Substitutions in a minibinder against methylthioribose-1-phosphate isomerase

The target is methylthioribose-1-phosphate isomerase from Raoultella terrigena.

Target sequence: MGRRDPPAAAGRPPDRWELGELGVPYQLITDSMAASLMAKGQVDAVWVGADRIAANGDVANKIGTYSLAVLAKYHGIPFYVAAPQTTLDRGCPNGEAIPIEQRAAAEVTGVAGSFGAVQWAPADASVYNPAFDVTPAALISGWVLDSGVVTREQVAAGAFAPSAG

Starting binder, the first template: QPKKRTMEEMLRIFSNAMILLSDDKKMRERLRGPMIYMAKEYGQSDEEIKKIFANLDKLVAEIEKANQ

Predicted structure:
């Protein structure tokens, strides 16, 4: 019941309920909470997954990943990507070449509400609702793969290029 | 829809993270929660996660022995 381990990166007491070994995911806090915790020195590192890694080290991952990387960079906090080697697409030169799925516009434009209908955007607004964003390699401190740990210097030297092997 | 990864891939990734952090015991301990979350996102069951961490605990013991 009562493990007394220190909290995960967020600096909070451990959850007393039994789900036990599960930590607080980085996605449970808002962007403003993340910045405040980072500013207080309570975050020692950021760890994210990846959906695709381009040859120049750019990473596509769930929306919000880029924002965390910018915050980590500003606060001098290391930002690591952990993913299987198969996530690396050596034929994809950079993040701009990664196809990014758009989610349905209805997710962001409105829904029927207490006022009859709630419009969250002007009638003529174009919608931008990507499933993923791209984090530039320059914001990534390291790529932790099942094949090994790759530094930014190694990526710049061609570690992810098609002929690097 | 998270992509399923193998238990062996997850163990190797997490092992490499622990080795990267070989000089930072507090961060190795703090990373356990995020690793469990990440393993679940990559499709690992609770039983698979227990096996992963049983092996990681052996690696961490070797790291700590080497740091003495």

Every structure and every outcome below is computed: a model's score for the interface stands in for binding, and nothing here has been measured.

1. Q: Should I expect M7Q, in the binder's first helix, to boost binding?

A: No, expect a decline, and a large one by prediction. Met7 has no steady contact with the target in the template, and the Gln7 mutant gives no pose the model trusts, so there is no new interface to read. The loss therefore can't be traced to a broken target contact. One possible reason is that the greasy Met7 side chain helps hold the binder itself together, a job that polar Gln does less well. The template keeps Met7.

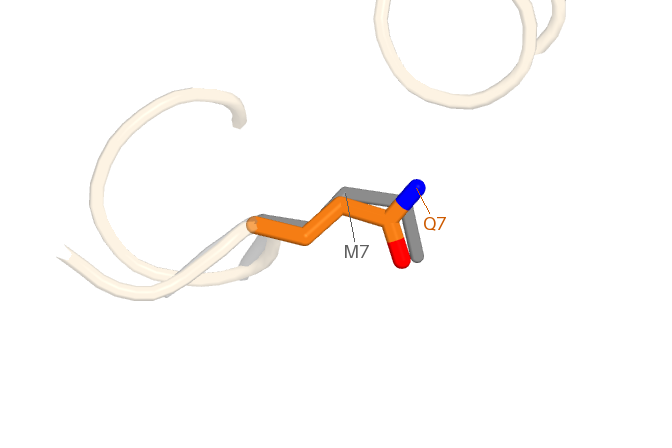
Close-up of M7Q, with the old side chain gray and the new one orange; target residues would be blue, but none is close enough to be drawn. Dashes in these pictures mark polar contacts in a single prediction; the discussion ignores those that don't recur across predictions.

2. Q: Does the S22K variant, changed in the loop after the first helix, represent an improvement in binding to the target?

A: No, a regression is predicted, of plain size. Ser22 has no steady contact with the target, and neither does Lys22. The substitution swaps a small polar side chain for a long, positively charged one, but the contacts show no partner gained or lost, so they don't explain the result. The template keeps Ser22.

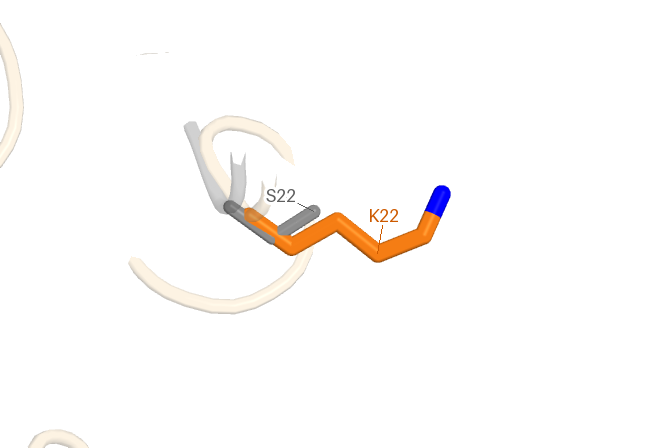
Close-up of S22K, where no target residue is close enough to be drawn.

3. Q: In which direction does R12K/G33T push binding?

A: Downward, the model predicts, by a plain margin. Arg12, in the first helix, lies against the target's Asp146 and forms a salt bridge with it. Lys12 still rests on Asp146, but the salt bridge is no longer seen. Gly33, in the second helix, has no steady target contact, and Thr33 finds none either. The lost salt bridge may contribute, yet the two substitutions come together, so neither can be blamed alone. The template keeps Arg12 and Gly33.

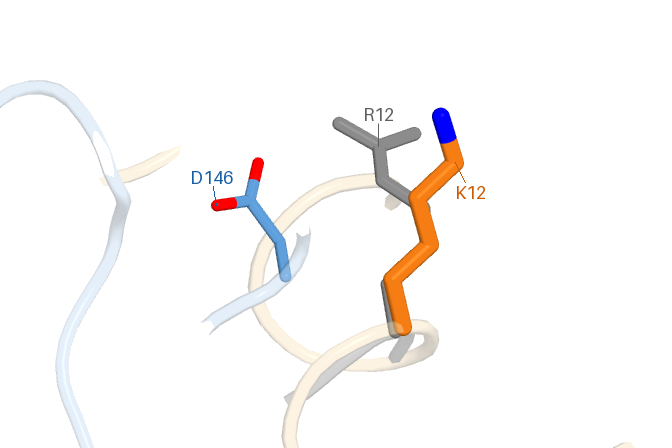
Close-up of R12K, drawn with the target's Asp146.

4. Q: Should I expect M38L, in the second helix, to leave binding to the target intact, or change it?

A: Change it, for the better, and by a large predicted margin. Met38 packs on the target's Val48 and Ala82; Leu38 packs on Trp47 and Val48 instead. The pose shifts as well: the binder's Pro34 and Met35 now pack on Trp47, and Arg5 gains a hydrogen bond to Thr86, while Met27 loses its contact with Ala45. A likely reason is that the compact, greasy Leu suits this nonpolar surface and lets more of the helix settle against Trp47. Leu38 joins the template.

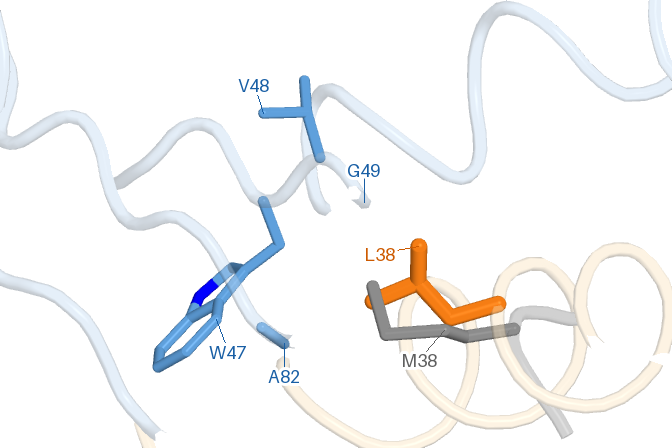
Close-up of M38L, drawn with the target's Trp47, Val48, Gly49 and Ala82.

5. Q: Should I expect A17Y, in the first helix, to boost binding?

A: No, expect a decline, again a large one by prediction. Ala17 is a small side chain packed on the target's Trp47. With Tyr17 in its place, the model no longer settles on a trustworthy pose, so the new contacts can't be read. The probable reason is size: a spot filled by Ala may have no room for a bulky aromatic ring. The template keeps Ala17.

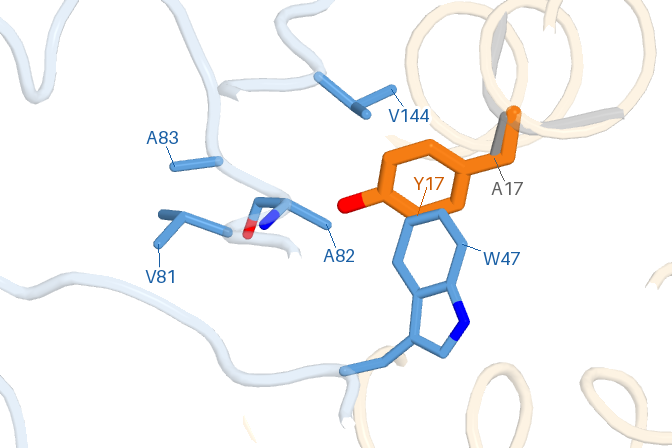
Close-up of A17Y, the variant laid onto the earlier design's pose, drawn with the target's Trp47, Val81, Ala82, Ala83 and Val144.

6. Q: Does the L31F/I36L variant, with both changes in the second helix, represent an improvement in binding to the target?

A: No, a large regression is predicted. Leu31 packs on the target's Trp47, and so does Phe31. Ile36 has no steady target contact, whereas Leu36 packs on Leu19 and Val24. Elsewhere the binder's Leu21 reaches Trp47, Phe53 reaches Val24, and Arg30 hydrogen-bonds to the backbone of Gln42; Met35 loses Trp47. On paper the mutant gains more contacts than it loses, so the contacts don't explain the fall, and the pair can't be separated. The template keeps Leu31 and Ile36.

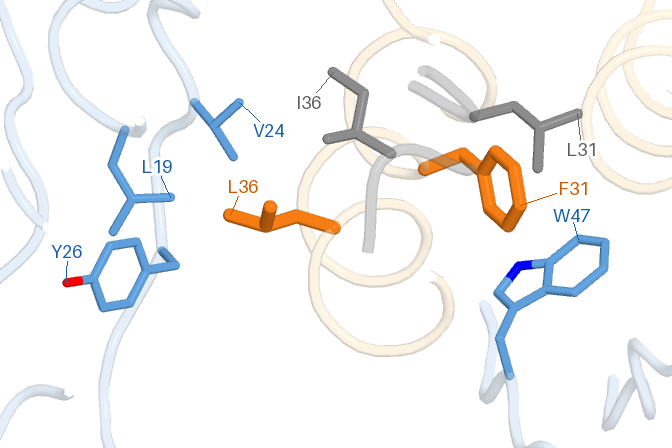
Close-up of L31F and I36L, drawn with the target's Leu19, Val24, Tyr26 and Trp47.

7. Q: In which direction does Q1E/L38T push binding?

A: Downward, and far, in the model's estimate. Gln1, in the loop at the binder's start, only grazes the target's Asp51, and Glu1 has no steady contact at all. Leu38 packs on Trp47 and Val48; Thr38 gives up that packing for a hydrogen bond to Trp47. The pose shifts, and Met27 packs on Ala45 again. The loss of greasy surface at position 38 is the likelier cause, since Gln1 had little contact to lose, but the two substitutions are not tested apart. The template keeps Gln1 and Leu38.

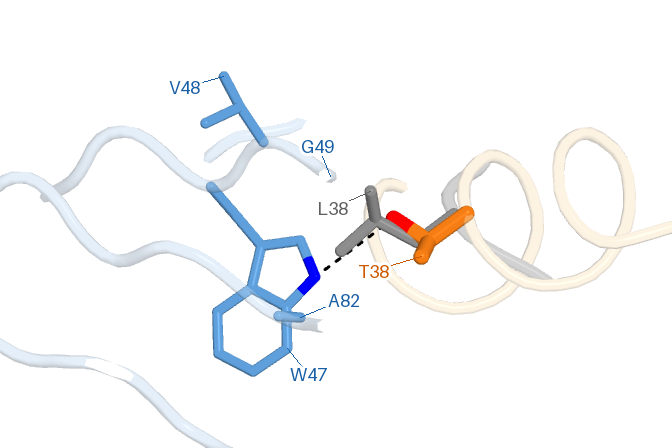
Close-up of L38T, drawn with the target's Trp47, Val48, Gly49 and Ala82.

8. Q: Should I expect R5W/R12K to leave binding to the target intact, or change it?

A: Change it, for the better, by a plain predicted margin. Arg5, in the loop before the first helix, packs on the target's Pro84 and hydrogen-bonds to Thr86 and Thr87. Trp5 gives up those hydrogen bonds and packs on Ala82, Ala83 and Pro84. At position 12, both Arg and Lys rest on Asp146. The binder's Tyr42 gains a hydrogen bond to Asn61 but loses its contact with Pro84 and its hydrogen bond to the backbone of Ala82. The broad aromatic surface of Trp5 plausibly suits this nonpolar patch, though the credit can't be divided between the two changes. Trp5 and Lys12 both join the template.

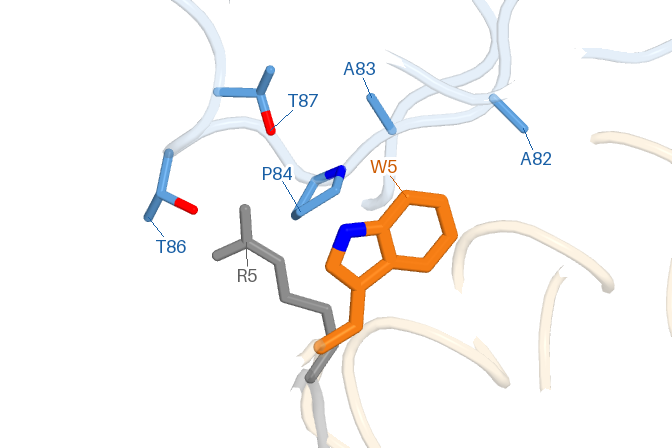
Close-up of R5W, drawn with the target's Ala82, Ala83, Pro84, Thr86 and Thr87.

9. Q: Should I expect K12E, in the first helix, to boost binding?

A: No, expect no real change, according to the model. Lys12 packs on the target's Asp146, and Glu12 still does, although both residues are now negatively charged. Tyr42 also loses its hydrogen bond to Asn61. Like charges side by side would normally count against a mutant, and the contacts don't show why the prediction holds level. The template keeps Lys12.

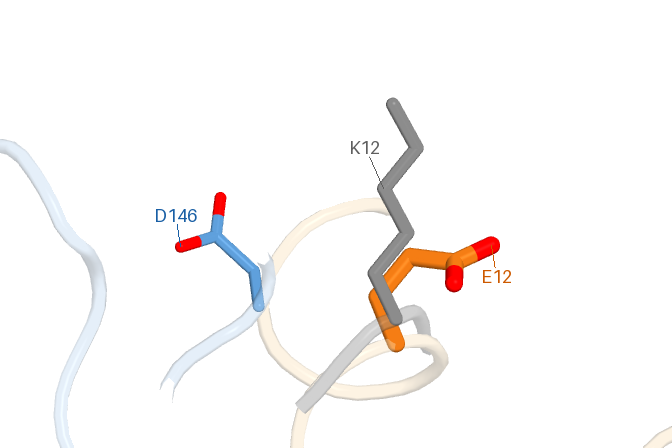
Close-up of K12E, drawn with the target's Asp146.

10. Q: Does the I13R variant, changed in the first helix, represent an improvement in binding to the target?

A: No, a regression, and a large one by prediction. Ile13 packs on the target's Ala82, Ala83, Pro84, Leu145 and Asp146, more residues than most binder positions touch. The Arg13 mutant yields no pose the model is sure of. The likely reason is that a long, charged side chain is a poor replacement for a greasy one on a mostly nonpolar surface. The template keeps Ile13.

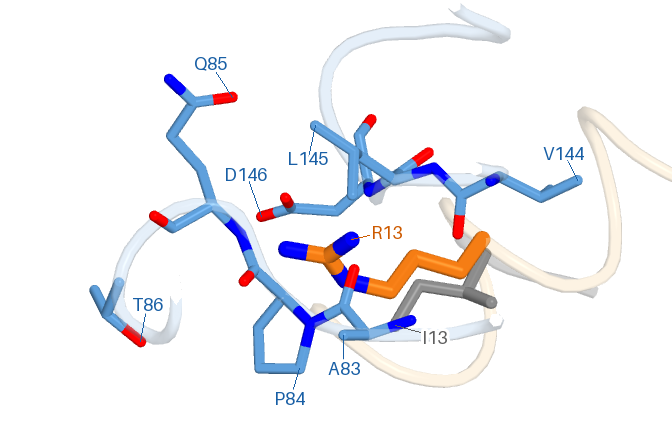
Close-up of I13R, the variant laid onto the earlier design's pose, drawn with the target's Ala83, Pro84, Gln85, Thr86, Val144, Leu145 and Asp146.

11. Q: In which direction does Y37D, in the second helix, push binding?

A: Nowhere much; it is predicted to stay put. Tyr37 hydrogen-bonds to the target's Lys62, and Asp37 has no steady target contact, despite carrying a charge opposite to that of Lys62. The pose shifts, and Pro34 loses its packing on Trp47. The level result suggests that the Tyr37 hydrogen bond adds little to the predicted binding. The template keeps Tyr37.

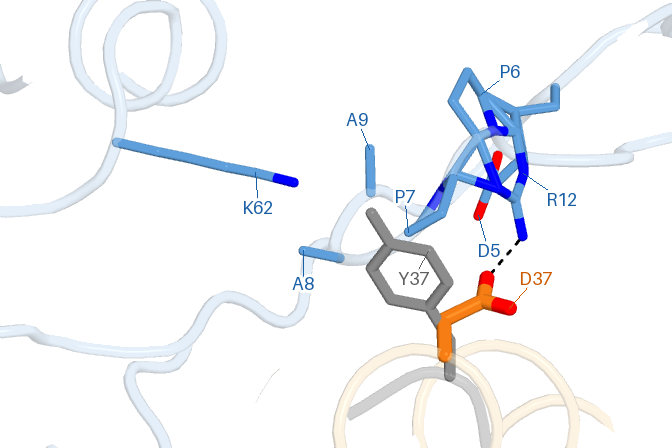
Close-up of Y37D, drawn with the target's Asp5, Pro6, Pro7, Ala8, Ala9, Arg12 and Lys62.

12. Q: Should I expect P2Y, in the loop at the binder's start, to leave binding to the target intact, or change it?

A: Leave it about intact, the model predicts. Pro2 makes only slight contact with the target's Asp51, and Tyr2 makes no steady contact. An aromatic ring can help only if it has a surface to lie on, and here it finds none. With so little touching the target before or after, a level result is unsurprising. The template keeps Pro2.

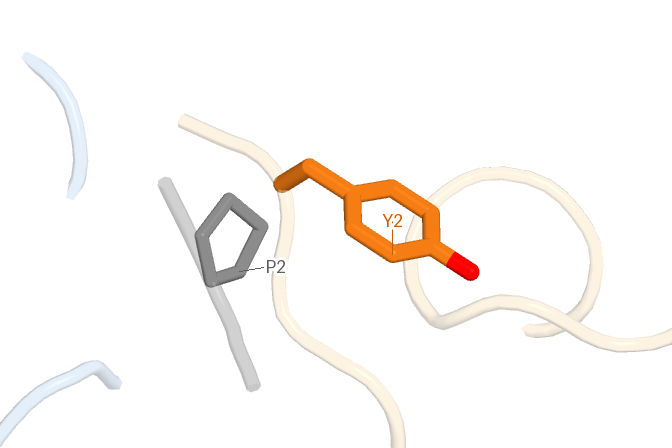
Close-up of P2Y, the old binder laid onto the new pose, where no target residue is close enough to be drawn.

13. Q: Should I expect W5Y/E9K to boost binding?

A: No, expect a decline, predicted to be large. Trp5 packs on the target's Ala82, Ala83 and Pro84, while Tyr5 keeps only Pro84. Glu9, in the first helix, packs on Pro84 with its negative charge near that of Asp146; Lys9 packs on Asp146 instead, a pairing of opposite charges. Elsewhere Asn16 loses its hydrogen bond to the backbone of Asp146, Leu20 loses Val149 and Pro34 loses Trp47, while Met27 gains Ala45. The smaller ring at position 5 may cover too little of the patch, but the two substitutions are not separated. The template keeps Trp5 and Glu9.

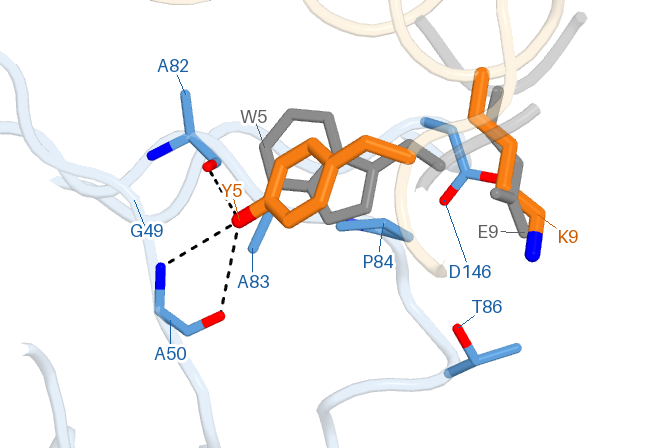
Close-up of W5Y and E9K, drawn with the target's Gly49, Ala50, Ala82, Ala83, Pro84, Thr86 and Asp146.

14. Q: Does the N16T/E41Y variant represent an improvement in binding to the target?

A: No, a large regression is predicted. Asn16, in the first helix, hydrogen-bonds to the backbone of the target's Leu145 and Asp146 and packs on Gly148. Thr16 keeps only the Leu145 hydrogen bond, though it packs on Val144, Gly148 and Val149. Glu41, in the second helix, forms a salt bridge with Lys62, which Tyr41 merely brushes. The pose shifts too: Ile13 loses Leu145, Pro34 loses Trp47 and Leu38 loses Val48, while Met27 gains Ala45. Lost polar pairing at either position could matter, and this mutant can't say which. The template keeps Asn16 and Glu41.

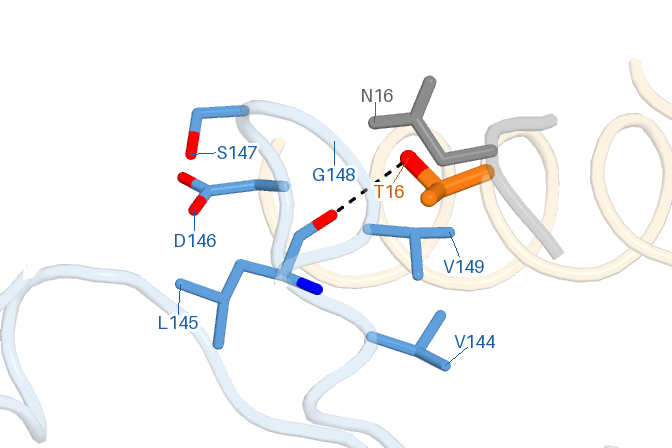
Close-up of N16T, drawn with the target's Val144, Leu145, Asp146, Ser147, Gly148 and Val149.

15. Q: In which direction does N16Q push binding?

A: Downward, by a plain predicted margin. Gln16 carries the same kind of polar group as Asn16 on a longer side chain. It still packs on the target's Gly148, but both hydrogen bonds, to the backbone of Leu145 and of Asp146, are gone. The pose shifts, and Ile13 loses Leu145. The extra length probably spoils the fit that Asn16 has here. The template keeps Asn16.

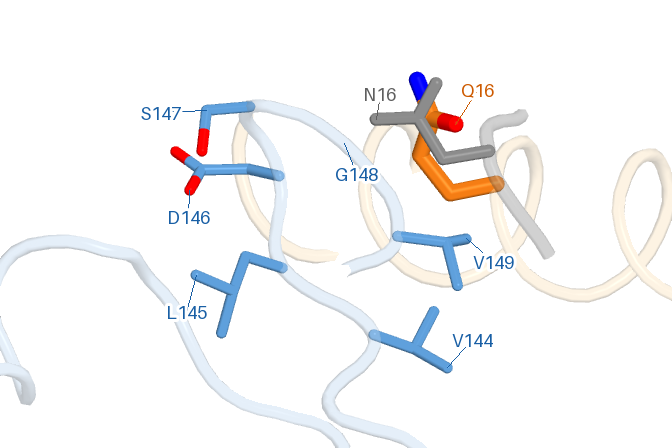
Close-up of N16Q, drawn with the target's Val144, Leu145, Asp146, Ser147, Gly148 and Val149.

16. Q: Should I expect I13T to leave binding to the target intact, or change it?

A: Change it, for the worse, by a plain predicted margin. Ile13 packs on the target's Ala82, Ala83, Pro84, Leu145 and Asp146. Thr13 keeps Ala82, Ala83 and Leu145 and adds a hydrogen bond to the backbone of Asp146, but no longer packs on Pro84. Pro34 also loses Trp47. The new hydrogen bond seems not to repay the greasy contact given up by the smaller, more polar side chain. The template keeps Ile13.

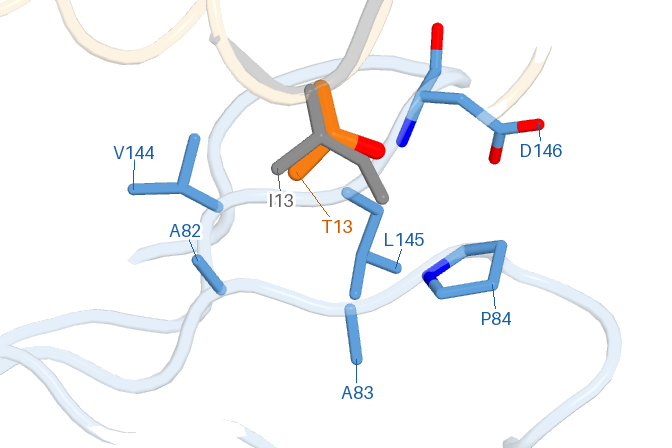
Close-up of I13T, the old binder laid onto the new pose, drawn with the target's Ala82, Ala83, Pro84, Val144, Leu145 and Asp146.

The best design overall is therefore the template reached with R5W/R12K, which also carries M38L. It is predicted to bind far better than the starting binder.

Final binder sequence: QPKKWTMEEMLKIFSNAMILLSDDKKMRERLRGPMIYLAKEYGQSDEEIKKIFANLDKLVAEIEKANQ

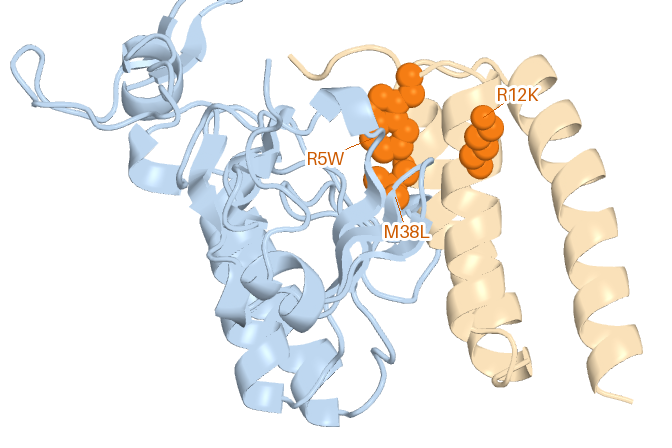
The whole final complex, with the target pale blue, the binder pale orange, and the side chains that differ from the start shown as orange spheres.

What does this target want from a binder? The predictions favor greasy side chains of the right size over its nonpolar surface. Position 38 wants Leu, which does much better than Met; Thr there comes with a large loss, though alongside Q1E. Position 13 wants Ile: Thr costs something, and Arg costs far more. Position 17, against Trp47, wants a side chain as small as Ala. Position 5 appears to want Trp over Ala82, Ala83 and Pro84, but both tests of it include a second substitution.

Polar groups pay where they fit closely. Asn16 suits the backbone of Leu145 and Asp146, and the longer Gln does worse. The Glu41 salt bridge with Lys62 looks worth keeping, though its loss is seen only together with N16T. Position 12, beside Asp146, is more tolerant, since Lys and Glu come out level.

The things to avoid are charge at position 13, bulk at position 17, and the assumption that more contacts mean better binding, which L31F/I36L contradicts. Positions away from the target need care too: M7Q and S22K both lose ground without breaking any steady target contact. Positions 2 and 37 look freer, since P2Y and Y37D change little.